# Substitutions in a helical minibinder against a demethylmenaquinone methyltransferase

Target, demethylmenaquinone methyltransferase/2-methoxy-6-polyprenyl-1,4-benzoquinol methylase from Actinomycetota: MSEHDDGVPDLVAKAVDRARELEFGYSCEHPVGPLLATLAAAVPRRGRILELGTGAGVGVAWIVSGLSGRADVTVRTVELDAALAAEVAVDLPEWVEVITGDGEALLPGLGRFDLIFADAPAGKWSGLELTLDAVRPGGMLIVDDMDLDQYANPDHRASTAAVRTTLTTDPRLVTTELPVGSGIILATRRG

Starting binder, 64 residues: MRKLNALEKYRVQMASLEFSKFQARSNRALAEAAERGSITQAEADESAAELQAVQDFLDELKKL

Predicted starting complex, target first:
Amino acid sequence: MSEHDDGVPDLVAKAVDRARELEFGYSCEHPVGPLLATLAAAVPRRGRILELGTGAGVGVAWIVSGLSGRADVTVRTVELDAALAAEVAVDLPEWVEVITGDGEALLPGLGRFDLIFADAPAGKWSGLELTLDAVRPGGMLIVDDMDLDQYANPDHRASTAAVRTTLTTDPRLVTTELPVGSGIILATRRG
Amino acid sequence: MRKLNALEKYRVQMASLEFSKFQARSNRALAEAAERGSITQAEADESAAELQAVQDFLDELKKL
Repeated sequence: MSEHDDGVPDLVAKAVDRARELEFGYSCEHPVGPLLATLAAAVPRRGRILELGTGAGVGVAWIVSGLSGRADVTVRTVELDAALAAEVAVDLPEWVEVITGDGEALLPGLGRFDLIFADAPAGKWSGLELTLDAVRPGGMLIVDDMDLDQYANPDHRASTAAVRTTLTTDPRLVTTELPVGSGIILATRRG
Repeated sequence: MRKLNALEKYRVQMASLEFSKFQARSNRALAEAAERGSITQAEADESAAELQAVQDFLDELKKL
């Protein structure tokens, strides 16, 4: 058949294979992956990027793919499962910081970031204010899994609605909701 | 029943979120099948109740 690797960088392809082997569902569905790469490319000189929820490494792989040729950007990704974090770290460039721990507990000490991808319950459904505090002025936050209609459970719907309300009404933020993937909220912290 | 550690709590939370998505899709499919007459309303109600029992169990696990 034809050569089909034209939309998926090699590092991303490796992470997707890992996700499949681990039965990790729904990691950066199109077009969220390319969106992450695009936003990563736009961070300022000496910019700092955080992912909350490394998972199988698909999100951080997209972020890294957007930084080709940049030696000045810091990337940190946080994963609660130490074994998973160790497995993912083997395939990532050594300069990417893979941090094992609870994102909510770690956030106050992680510093501030020009781009945060909130892809875990910690820092999204719990501790959201810690995540918002960690976004630099002019920085951006991406939050997935925000489509209410995907949940039957009223508690999940209510907690997701609360996150959406916070992100769309916080005077520090300029926010848009994108009806792609599992529902994306993209916010820029005013500067 | 012992308390769950942080990783176990995370796994239960993720399972509950994913099951909630499955339940939403399944409830829509059951409602449509009952409307078409492919199953009886009683059959649809029984299946929906079984799905809810699984969600209730996951909700109880989240409390540990």

The site consisted mostly of target loops, including Leu80 and Asp81, Pro121 and Trp125, and Asp145, with short helical segments contributing Gln150 and His156 on either side of the Tyr151–Asn153 loop. Helix 1 of the binder lay across this surface, and helix 2 reached Asn153. All structures and binding outcomes were computed, not measured, with designs judged by a model's interface score. Each design was compared with its parent, the best design up to that point.

## The contact face of helix 1

Design 1, carrying Tyr10Arg and Leu17Val, was predicted to impair binding. In the parent, binder Tyr10 rested on the target's Leu80 and Pro121, and binder Leu17 on its Trp125, Tyr151 and His156. The variant could not be placed reliably. A charged side chain may have suited the first, nonpolar patch poorly, or valine may have been too short for the second, aromatic one.

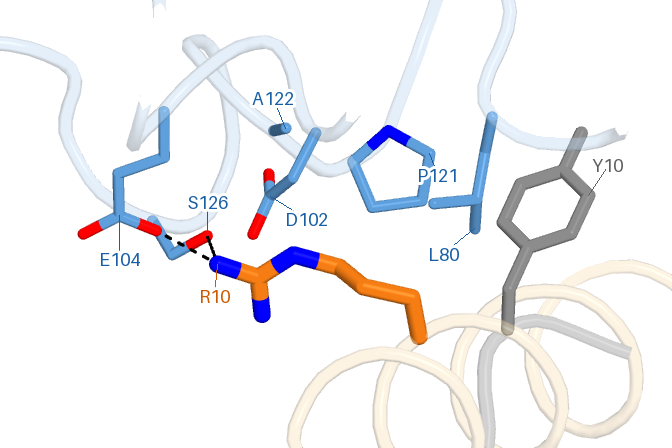
Tyr10Arg near target Leu80 and Pro121, with the old side chain gray, the new one orange and target residues blue. Throughout, dashed lines are the polar contacts of just the one model drawn; a bond that most other predictions lack is treated as absent in the text.

Leu17Ile and Lys62Asn were predicted to be tolerated in design 2, although neither was retained. Isoleucine, similar to leucine in size and hydrophobicity, met the same aromatic target residues. On helix 2, binder Lys62 had only grazed target His156, so little was lost when asparagine made no stable contact.

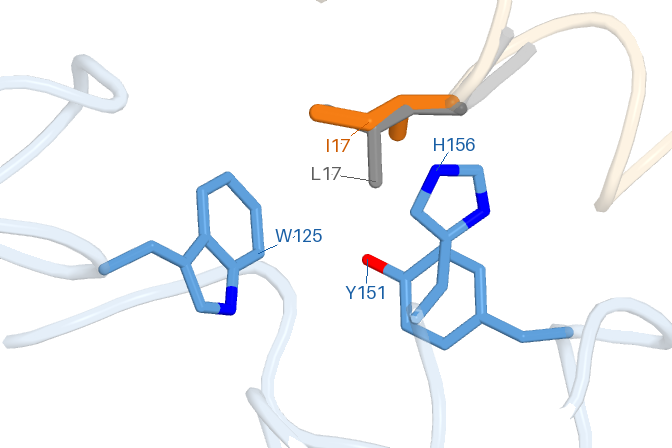
Leu17Ile with target Trp125, Tyr151 and His156.

Design 3 combined Ser20Leu with Arg28Asn and was far inferior by the score. Binder Ser20 had formed a backbone-to-backbone hydrogen bond with target Ala152 and also bonded to the backbone of Ala152 and Asn153, whereas binder Arg28 scarcely reached target Asp149. No dependable pose emerged, but position 20 was the likelier cause: leucine has no hydroxyl, and its bulk could crowd so close an approach.

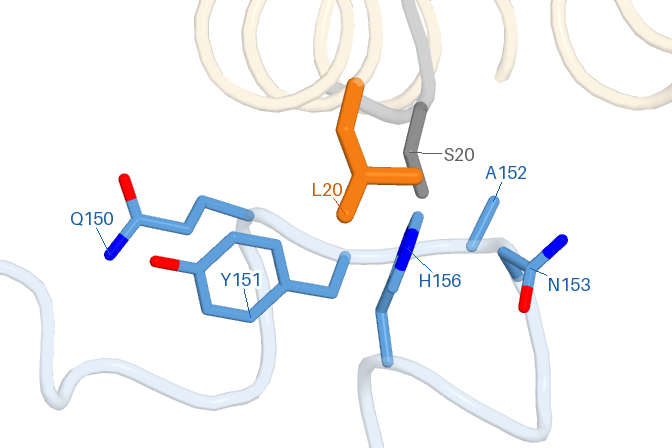
Ser20Leu beside target residues Gln150 to Asn153 and His156.

Gln13Thr with Lys21Arg, in design 4, was predicted to be damaging. Binder Gln13 had lain against target Pro121. Binder Lys21 had formed a salt bridge with target Asp145, hydrogen-bonded to Gln150 and packed along Gln150 and Tyr151. The new contacts were uncertain; arginine kept the charge, but its broader tip may have fitted poorly, or threonine may have fallen short of the proline.

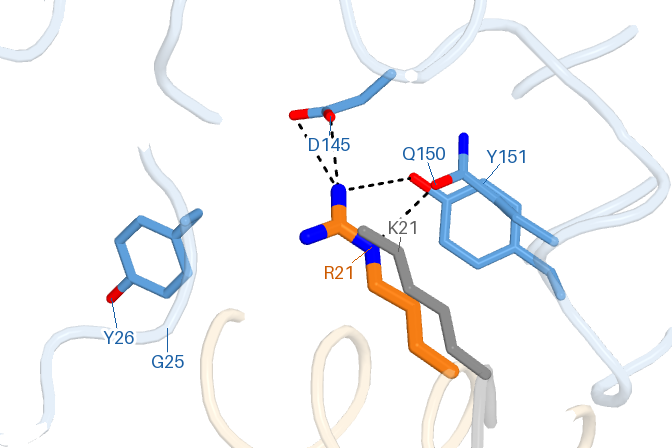
Lys21Arg among target Asp145, Gln150 and Tyr151.

## The flanking positions and the aromatic patch

Design 5 introduced Ala6Lys and Gln55Met, with essentially no change in predicted binding. Where binder Ala6 had just brushed target Leu80, lysine packed against Leu80 and Asp102 and formed a salt bridge with the latter. Methionine preserved the packing of binder position 55 on target Asn153. Binder Ser16 lost its backbone hydrogen bond to target His156, possibly offsetting the gain, and the parent was kept.

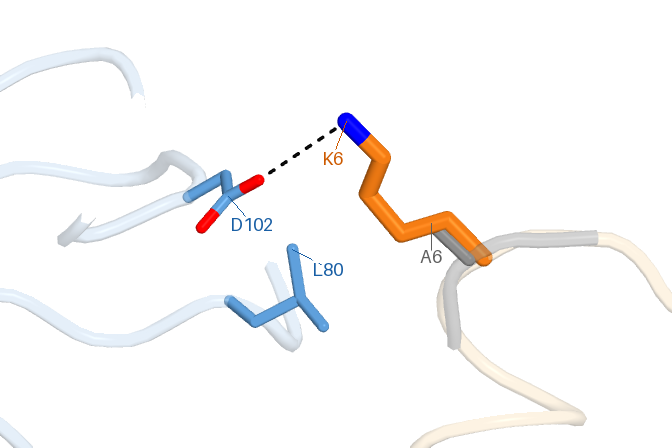
Ala6Lys with target Leu80 and Asp102.

Ala6Gly and Gln23Arg made design 6 inferior by the score. The parent's Ala6 had contributed little contact, and its Gln23 had packed on target Ala152. Without a credible pose, the cause remained open. Glycine may have loosened the start of helix 1, or arginine may have sat badly against the small, nonpolar alanine.

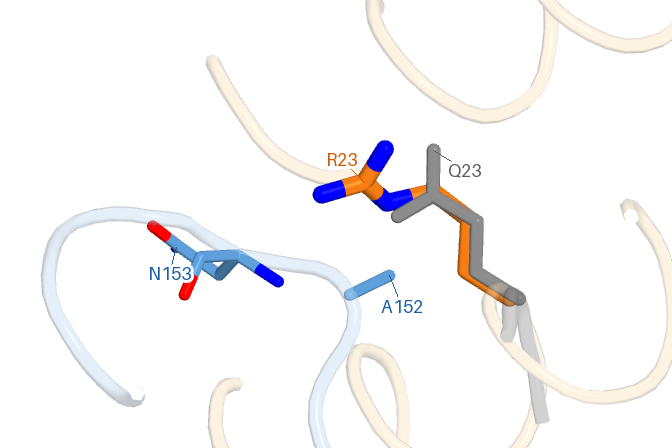
Gln23Arg next to target Ala152 and Asn153.

In design 7, Leu7Asp and Lys21Ile were predicted to impair binding. The model gave no trustworthy placement, but both substitutions had plausible costs. Binder Leu7 had packed on the target's Leu80 and Asp81, where aspartate would bring like charges together. Isoleucine at binder position 21 could supply neither the salt bridge to target Asp145 nor the hydrogen bond to Gln150.

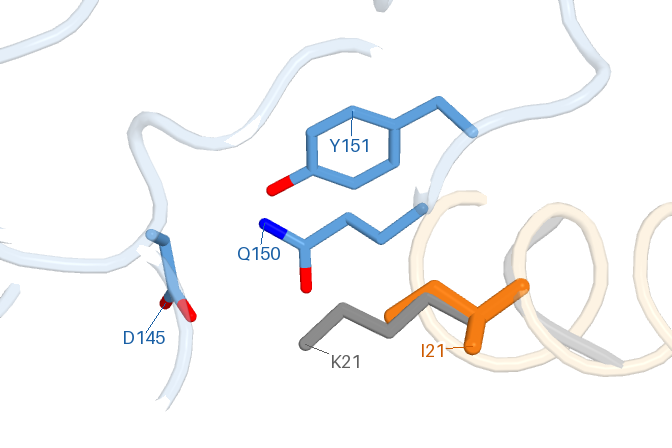
Lys21Ile near target Asp145, Gln150 and Tyr151, with the variant laid onto the parent's pose.

Design 8, with Leu7Val and Leu17Met, scored about level with the parent and was not adopted. Valine still packed on target Leu80 and Asp81, and methionine on target Trp125, Tyr151 and His156. Both positions apparently allowed some variation in hydrophobic shape.

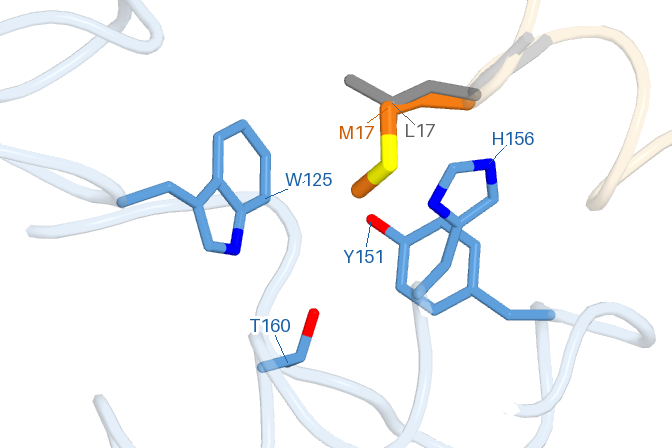
Leu17Met with target Trp125, Tyr151, His156 and Thr160.

Ser16Thr together with Leu17Ser was predicted to be damaging in design 9, whose pose was unresolved. Binder Ser16 had hydrogen-bonded to target His156, and threonine retained the hydroxyl while adding a branch. Serine at position 17 would cover much less of the target's aromatic patch than leucine had. As with valine in design 1, insufficient reach was a possible explanation.

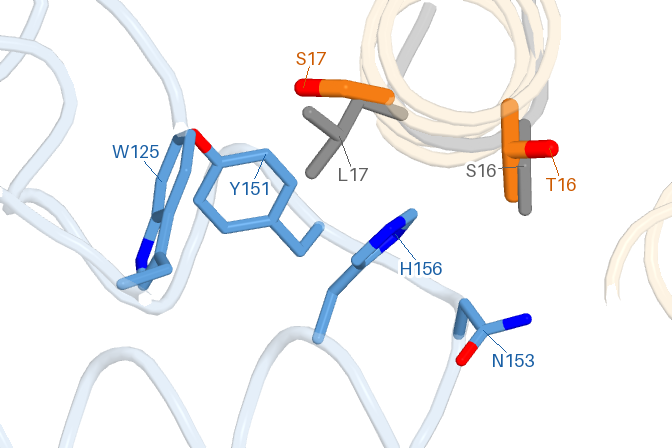
Leu17Ser and Ser16Thr near target Trp125, Tyr151, Asn153 and His156.

Design 10 paired Leu7Asn with Gln55His and was inferior by the score. The original side chains had packed on target Leu80 and Asp81 and on target Asn153, respectively; their replacements could not be located with confidence. Aspartate and asparagine at binder position 7 had now both accompanied losses while valine had not, suggesting a preference for nonpolar contact, although the histidine could also have contributed.

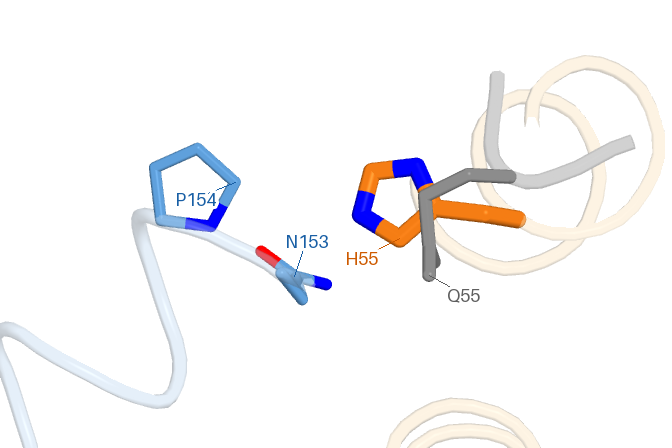
Gln55His beside target Asn153 and Pro154.

## Helix 2 and the Leu80 edge

Ala31Ser and Lys62Glu, in design 11, were predicted to improve binding, and this design became the parent. Binder position 31 had no stable target contact before or after, and glutamate, like lysine, only grazed target His156. Binder Ser20 gained packing and a hydrogen bond with His156, while binder Ser16 lost its backbone bond to it. The substituted residues' own contacts did not explain the gain, which may have reflected a small shift around the histidine.

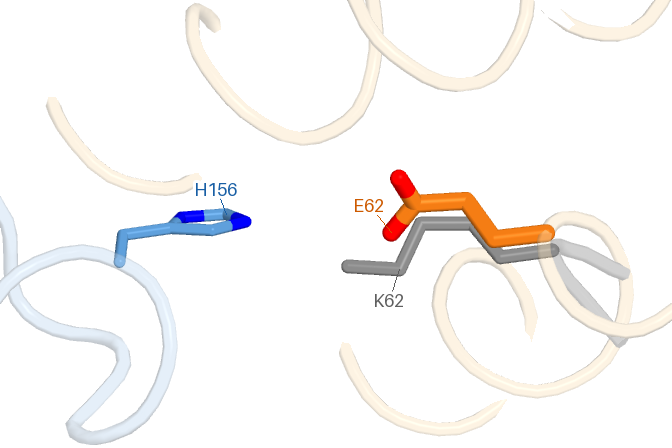
Lys62Glu near target His156.

Design 12 added Ala6Lys and Asp59Asn, a combination predicted to be advantageous. Lysine again replaced a marginal contact with packing on target Leu80 and Asp102 and a salt bridge to Asp102. Asparagine kept binder position 59 hydrogen-bonded to target Asn153 while removing a negative charge close to target Asp155. Because Ala6Lys had brought no net gain in design 5, relief of repulsion may have mattered, but neither substitution was tested alone. Both were carried forward.

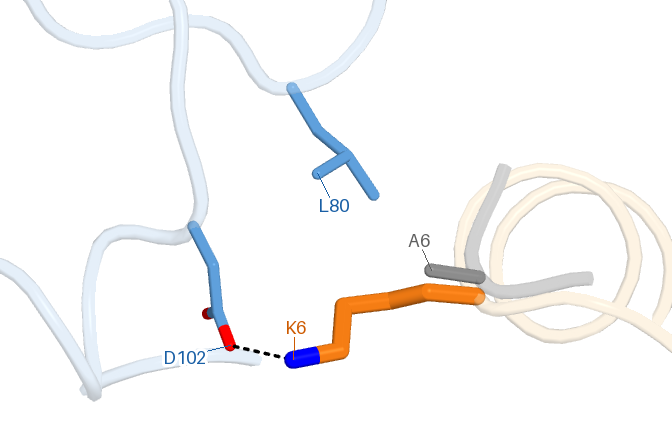
Ala6Lys alongside target Leu80 and Asp102.

With Tyr10His and Gln55Gly, design 13 was far superior by the score and replaced the parent. Histidine preserved ring packing on target Leu80 and Pro121, while glycine gave up the contact with target Asn153. Further along helix 2, binder Glu62 gained a hydrogen bond to target His156, and binder Lys63 a salt bridge with target Asp155. Removing the glutamine side chain may have let this helix settle closer, although the smaller ring at position 10 could also have altered the fit.

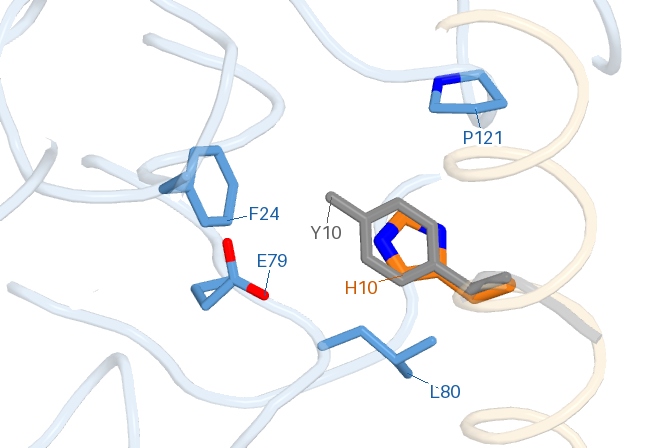
Tyr10His with target Phe24, Glu79, Leu80 and Pro121.

## The polar contacts and position 17

Arg11Ile and Glu62Asn were predicted to impair binding severely in design 14. Binder Arg11 had formed a salt bridge with target Asp81, and binder Glu62 a hydrogen bond with target His156; neither replacement held a steady contact. Binder Lys63 also lost its bridge to target Asp155, and binder Met14 its packing on target Tyr26. Polar anchors on both helices thus disappeared together, probably explaining the large drop. Asn62 had been tolerated in design 2, but that parent had no hydrogen bond there to lose.

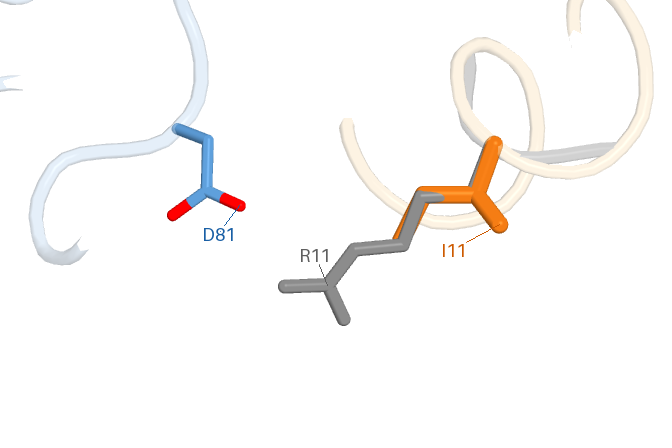
Arg11Ile opposite target Asp81.

Design 15, bearing Leu17Tyr and Arg28Val, left predicted binding about the same and was not retained. Tyrosine packed on target Trp125, Tyr151 and His156 as leucine had, indicating room for a ring. Valine dropped the marginal contact with target Asp149, and binder Met14 came away from target Tyr26, with no evident net cost.

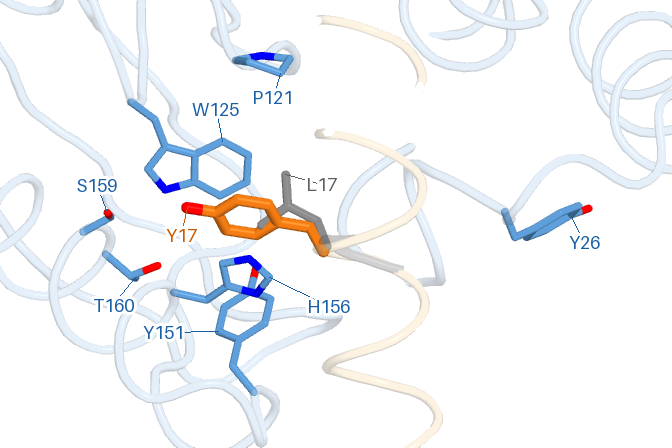
Leu17Tyr among target Trp125, Tyr151, His156 and neighboring residues.

Leu17Gln and Asn59Tyr were predicted to be tolerated in design 16, which did not displace the parent. Glutamine packed on target Trp125 and His156 but no longer on Tyr151, suggesting that length mattered more than strict hydrophobicity at position 17. Tyrosine exchanged the hydrogen bond to target Asn153 for packing on Asn153, Asp155 and His156. This broader contact may have compensated for losing the binder's Met14 packing on target Tyr26 and its Lys63 bridge to target Asp155.

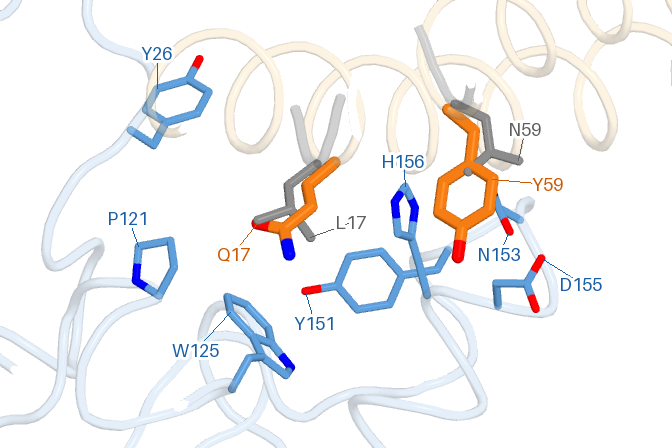
Leu17Gln and Asn59Tyr with target Trp125, Tyr151, Asn153, Asp155 and His156.

## The interface as a whole

Design 13 was the best overall, with a confidently modelled interface and predicted binding far better than that of the starting binder. It carried Ala6Lys, Tyr10His, Ala31Ser, Gln55Gly, Asp59Asn and Lys62Glu.

Final sequence: MRKLNKLEKHRVQMASLEFSKFQARSNRALSEAAERGSITQAEADESAAELQAVGDFLNELEKL

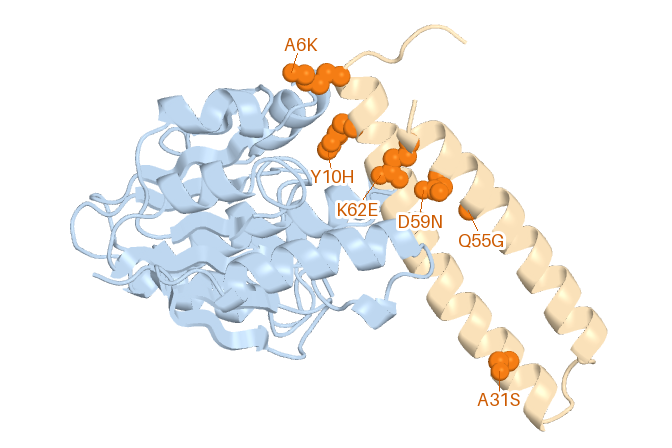
The final complex, with the target pale blue, the binder pale orange and side chains that differ from the start as orange spheres.

Although all substitutions were assessed in pairs, the predictions favored a consistent pattern. On binder helix 1, they favored a nonpolar residue at 7 against target Leu80, a ring at 10 between target Leu80 and Pro121, and a medium or large uncharged side chain at 17 against target Trp125, Tyr151 and His156. Small serine at binder position 20 suited the close approach to the target's Ala152–Asn153 backbone. Around this packing, the binder's Lys6, Arg11 and Lys21 matched the target's Asp102, Asp81 and Asp145, respectively.

On binder helix 2, the predictions favored glycine at 55, a neutral residue at 59 beside target Asn153 and Asp155, glutamate at 62 for target His156, and lysine at 63 for target Asp155. They argued against negative charge next to the target's aspartates, short side chains at binder position 17, bulk at 20, replacement of Lys21, and removing Arg11 and Glu62 together.